Client: The target is 5-carboxymethyl-2-hydroxymuconate Delta-isomerase from Vogesella, and the design is a 76-residue minibinder.

Target sequence: MPHLYLEYSDNLAGFDAATALQQANLALEASGQFSEIDIKSRASMVSCYQVGTARDPQRAFIHARLAILEGRSEAVQQTLAQLVLDALLVHCPADPAQDVQVSCEIQQIARASYAKQHRHGQP

Starting binder: DEEEEEFYREALEFARALFEILRERGESFDEGNVPINAAIYRFFKYLFLAAGFSPEKAQEYAARILREAREYLKSQ

What is the site like?

Consultant: It spans two target helices, one carrying Gln23, Leu26 and Ala30, the other Thr79, Leu83 and Val90, plus a loop containing Gly32 and Gln33. Every structure and binding outcome here is computed, not measured.

Client: The starting binder has no reliable pose, so its contacts are unknown. How does changing its Arg42 to Tyr in helix 2, with Arg67 to Pro in helix 3, look for binding?

Consultant: Poor; predicted binding deteriorates relative to the parent, meaning the best design so far. The pose remains uncertain. Proline may disrupt the helix, but either substitution could be responsible.

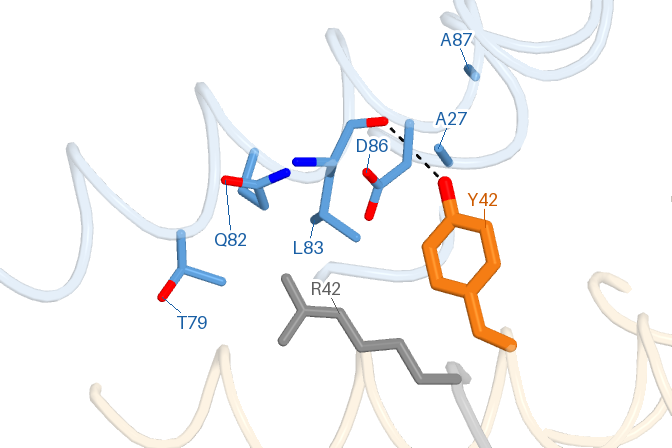
Binder Arg42 to Tyr, with the old side chain gray, the new one orange, and target residues including Leu83 and Asp86 blue. Only one of the repeated predictions is pictured each time, with dashes for its possible hydrogen bonds; the description keeps to bonds found in a majority of the models.

Client: Is binder Glu60 to Gln, in helix 3, likely to harm binding?

Consultant: No, it is predicted to be neutral. Removing this charge while keeping a similar size still yields no dependable pose.

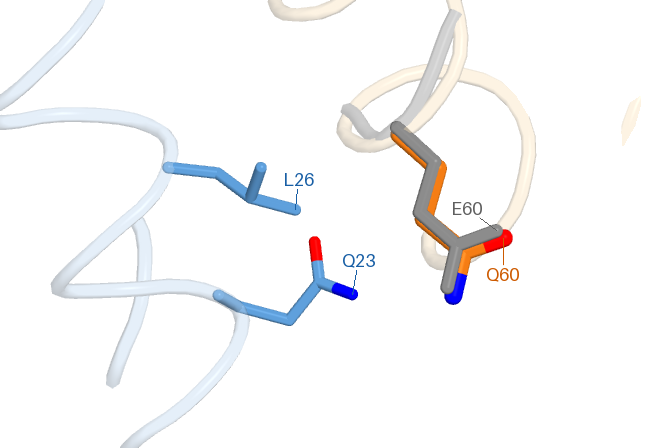
Binder Glu60 to Gln, with target Gln23 and Leu26.

Client: What's the binding outcome of Glu31 to Arg in the binder's loop, with Pro55 to Val in helix 3?

Consultant: No meaningful shift is predicted. The placement stays unresolved, and the substitutions could be individually harmless or cancel out.

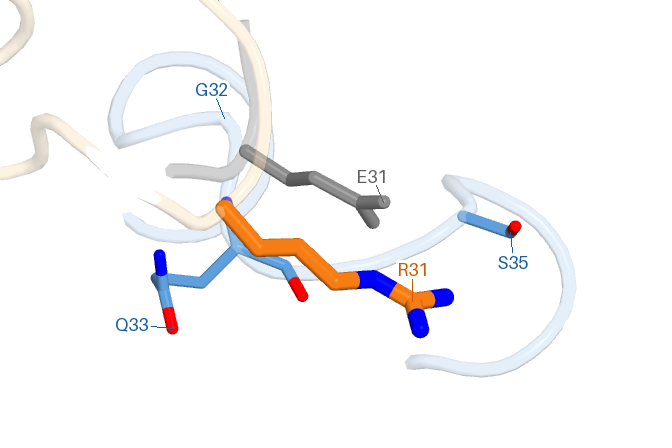
Binder Glu31 to Arg, with target Gly32, Gln33 and Ser35.

Client: If you tried Arg42 to Ser alone in the binder, what would you anticipate?

Consultant: A decline in predicted binding. There are no trustworthy contacts to interpret, though serine favors helices less than arginine does.

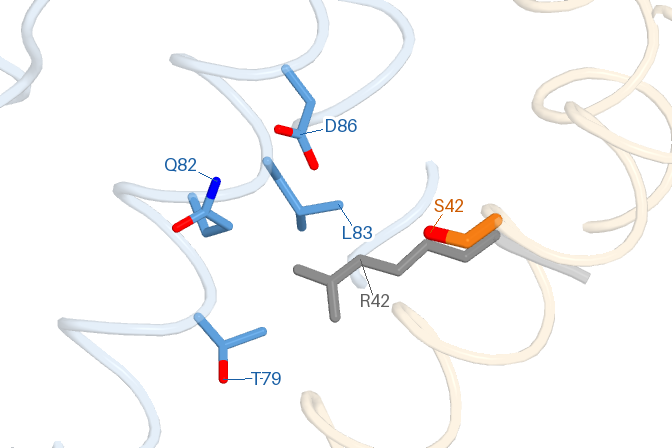
Binder Arg42 to Ser, with target Thr79, Gln82, Leu83 and Asp86.

Client: What do binder Gly32 to Asn, in the loop, and Lys45 to Tyr, in helix 2, do to affinity?

Consultant: Together they reduce predicted affinity. With the pose still unsettled, contacts cannot explain the loss.

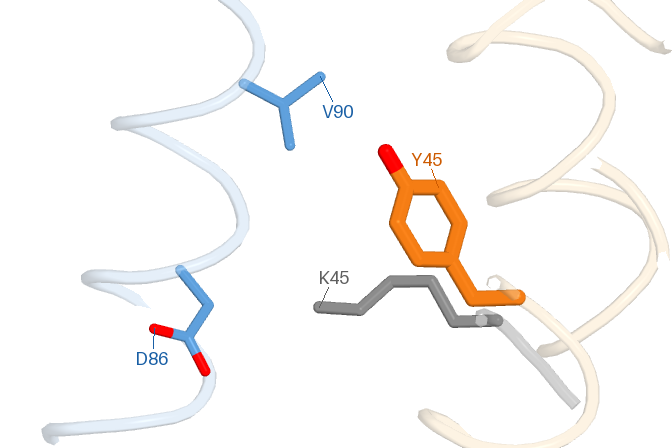
Binder Lys45 to Tyr, with target Asp86 and Val90.

Client: How does binder Tyr41 to Val, in helix 2, look?

Consultant: Poor; modelled binding weakens, again without a clear pose. Losing the large ring may matter, as may putting a beta-branched residue in a helix.

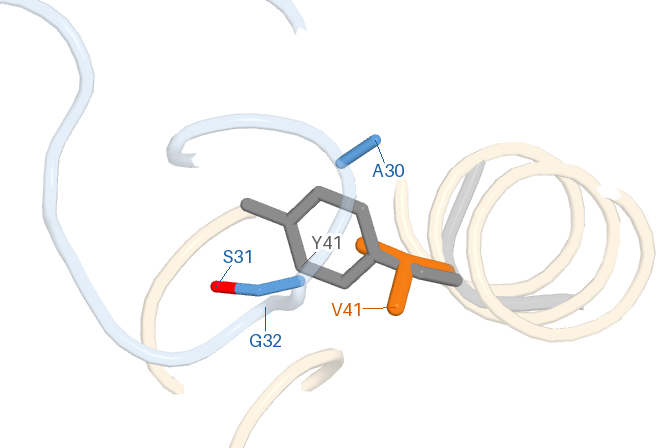
Binder Tyr41 to Val, with the old binder overlaid on the new pose beside target Ala30, Ser31 and Gly32.

Client: Is binder Glu60 to Leu likely to be harmful?

Consultant: No, likely neutral according to the prediction. The leucine rests against target Leu26, but this hydrophobic contact brings no evident advantage. The starting design remains the parent.

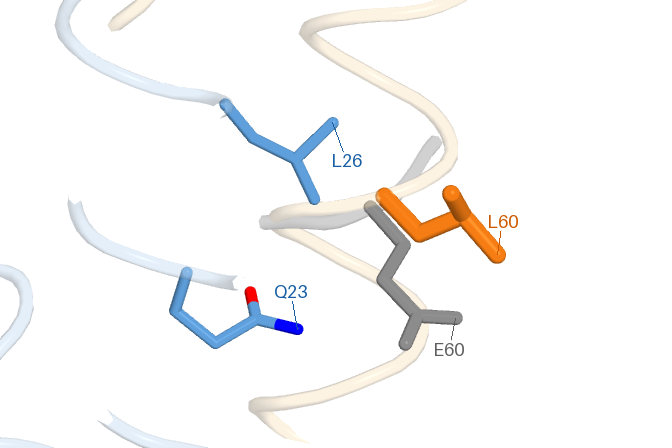
Binder Glu60 to Leu, with target Gln23 and Leu26.

Client: What's the outcome of Glu31 to Lys alone, in the binder's loop?

Consultant: A predicted improvement, and this variant becomes the parent. It has a defined pose, with Lys31 grazing target Gly32, Gln33 and Ser35. Such light contacts explain little. Charge reversal may help, although arginine here gives no gain when paired with Pro55 to Val.

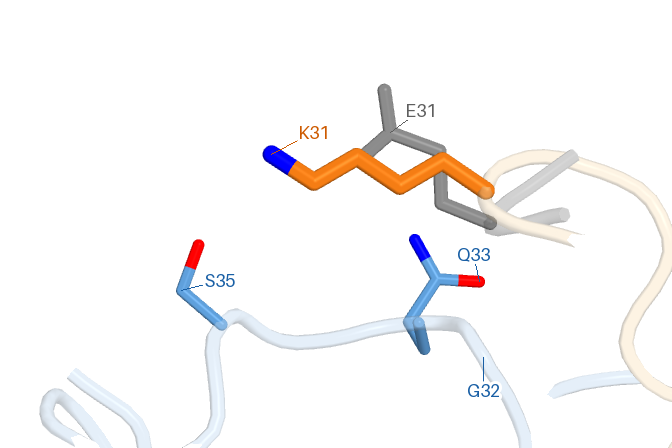
Binder Glu31 to Lys, with target Gly32, Gln33 and Ser35.

Client: In this parent, binder loop residue Asp30 brushes target Gly32, while binder Arg42 skims target Thr79, Gln82, Leu83 and Asp86. What would you anticipate from Asp30 to Glu with Arg42 to Leu?

Consultant: A large decline in predicted binding, and the pose becomes unreliable. This fits the earlier losses on replacing Arg42, but the pair cannot separate the two effects.

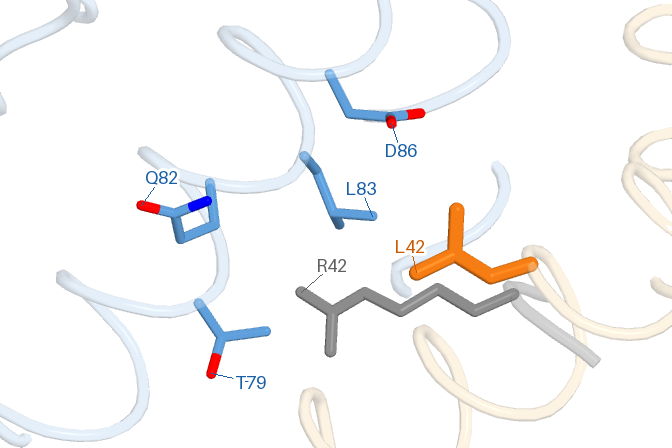
Binder Arg42 to Leu, with target Thr79, Gln82, Leu83 and Asp86.

Client: Binder Glu56, in helix 3, lies against target His91. What does Glu56 to Arg do to affinity?

Consultant: It leaves predicted affinity about the same, so the parent stays. Arg56 touches target Thr19 as well as His91, and binder Glu60 gains a hydrogen bond to target Gln23. Binder Val34 loses contact with target Leu80, so the changes may offset each other.

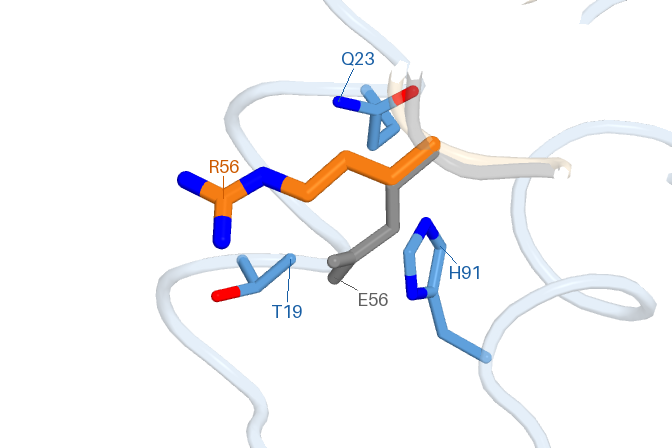
Binder Glu56 to Arg, with target Thr19, Gln23 and His91.

Client: Binder Val34, in helix 2, contacts target Gln33, Val76, Thr79 and Leu80. Binder Gln59, in helix 3, sits against target Gln23 and Val90, hydrogen bonding to the former. How do Val34 to Ala and Gln59 to Tyr look together?

Consultant: Promising: predicted binding improves, and both carry forward. Ala34 keeps the old contacts except Leu80. Tyr59 still meets Gln23 and Val90, without that hydrogen bond. Binder Lys31 gains a backbone hydrogen bond to target Gln33, while binder Pro55 loses contact with target Val90. Alanine may let the neighboring loop settle, or the ring may cover Val90 better, but neither substitution is isolated.

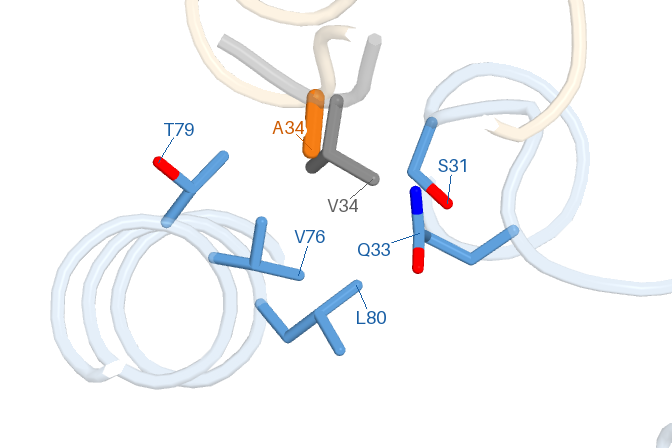
Binder Val34 to Ala, with target Gln33, Val76, Thr79 and Leu80.

Client: Binder Asp30 now lightly touches target Ser31, Gly32 and Gln33, and binder Glu60 leans on target Leu26. Is Asp30 to Glu with Glu60 to Val likely to be harmful?

Consultant: Yes, it is predicted to be very harmful, leaving no dependable pose. Position 60 accepts glutamine and leucine in the starting design, so valine's poor fit to helices is a more plausible cause than lost charge. This pair cannot rule out Glu30, however.

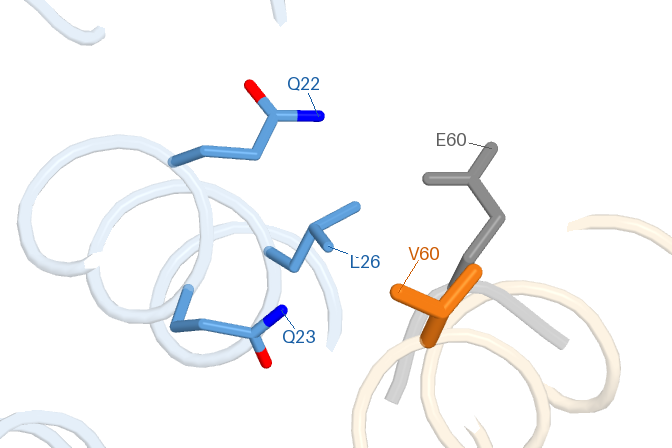
Binder Glu60 to Val, with target Gln22, Gln23 and Leu26.

Client: Binder Arg42 has no persistent target contact in this parent. What's the outcome of Arg42 to Leu alone?

Consultant: A large reduction in predicted binding, with the pose again uncertain. Direct contacts do not explain it. Since variants carrying tyrosine, serine or leucine here all fare worse, arginine may support the binder's fold or provide longer-range attraction to target Asp86.

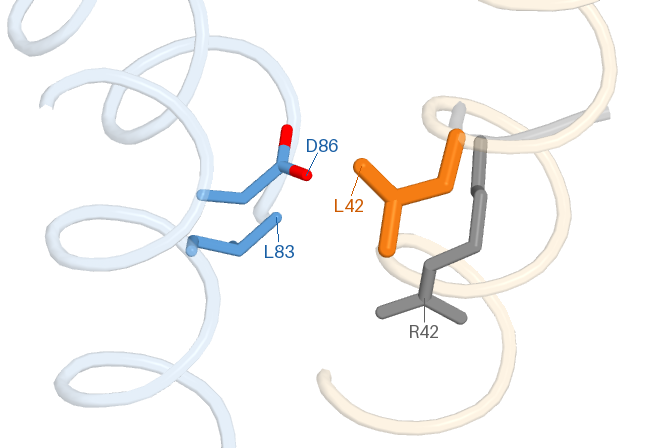
Binder Arg42 to Leu, with target Leu83 and Asp86.

Client: Binder Tyr41 nestles against target Ala27, Ala30 and Leu83. If you tried Tyr41 to Phe, what would you anticipate?

Consultant: A large improvement in predicted binding, making this the parent. Phe41 keeps the same partners. Binder Pro55 regains target Val90 and forms a backbone hydrogen bond to target Gln23, while binder Glu56 meets target Thr19. The nonpolar patch probably prefers a ring without a hydroxyl, which is costly to bury. The earlier loss with valine suggests that size and shape matter too.

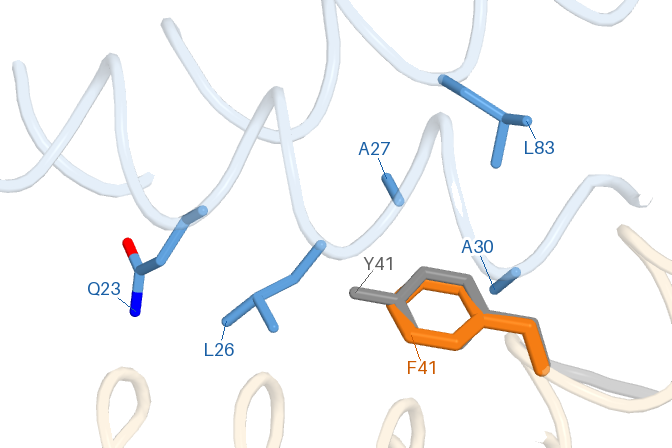
Binder Tyr41 to Phe, with target residues including Ala27, Ala30 and Leu83.

Client: Binder Ala63, in helix 3, touches target Leu26. What does Ala63 to Gly do to affinity?

Consultant: It sharply reduces predicted affinity. Gly63 holds no consistent target contact. Removing the methyl group probably costs both close packing and helix stability.

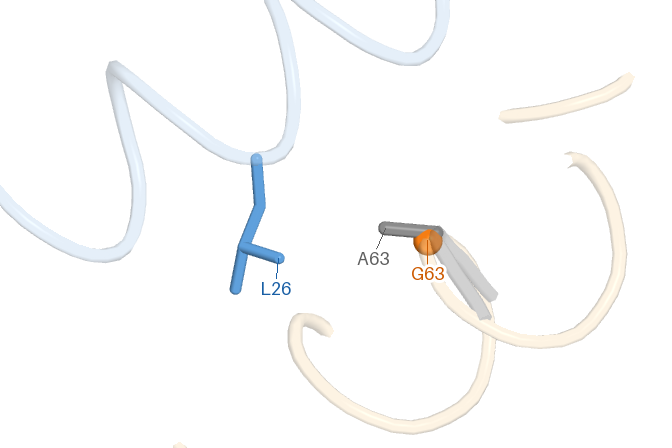
Binder Ala63 to Gly, with target Leu26.

Client: Binder Asp30 now makes no lasting target contact. How does Asp30 to Glu look alone?

Consultant: Unremarkable, with predicted binding essentially unchanged, so the parent stays. Glu30 just reaches target Gly32. This points toward Glu60 to Val as the cause of that pair's earlier loss, although the parent differs.

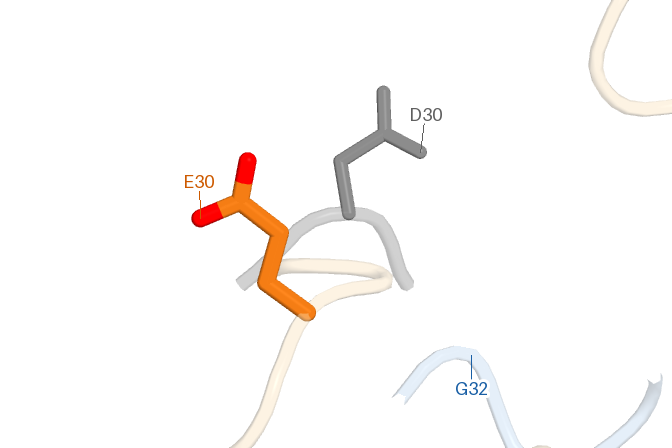
Binder Asp30 to Glu, with target Gly32.

Client: Which design is best overall?

Consultant: The one combining Glu31 to Lys, Val34 to Ala, Tyr41 to Phe and Gln59 to Tyr. Its predicted binding is far better than the starting design's, and its interface is modelled with confidence.

Final binder: DEEEEEFYREALEFARALFEILRERGESFDKGNAPINAAIFRFFKYLFLAAGFSPEKAYEYAARILREAREYLKSQ

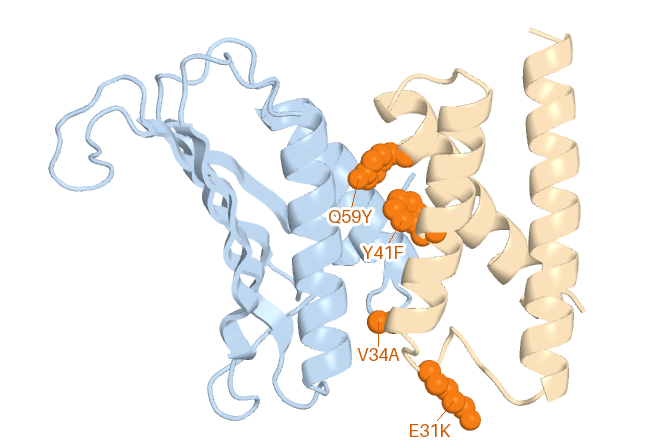
The final complex, with the target pale blue, the binder pale orange, and side chains that differ from the start as orange spheres.

Client: What does this target want from a binder?

Consultant: The predictions favor a nonpolar center presented by two helices. On binder helix 2, that means a hydroxyl-free ring, Phe41, over target Ala27, Ala30 and Leu83, with small Ala38 against target Leu83 and Ala34 against target Val76 and Thr79. On helix 3, aromatic Tyr59 covers target Gln23, Ala87 and Val90, the methyl of Ala63 meets target Leu26, and Leu66 meets target Ala30.

Polar contacts surround this center. Binder Asn37, Tyr59 and Arg70 hydrogen bond to the backbones of target Ser31, Ala87 and Ala30, respectively. The backbone of binder Pro55 bonds to target Gln23, and binder Arg67 forms a salt bridge with target Glu29. Most of these contacts are not tested individually.

In the binder, the predictions also favor Lys31 and Arg42, despite their scant direct contact. Position 56 tolerates either charge, though its glutamate lies near target Asp16. They argue against valine at 41, glycine at 63, uncharged replacements for Arg42 and, less certainly, valine at 60.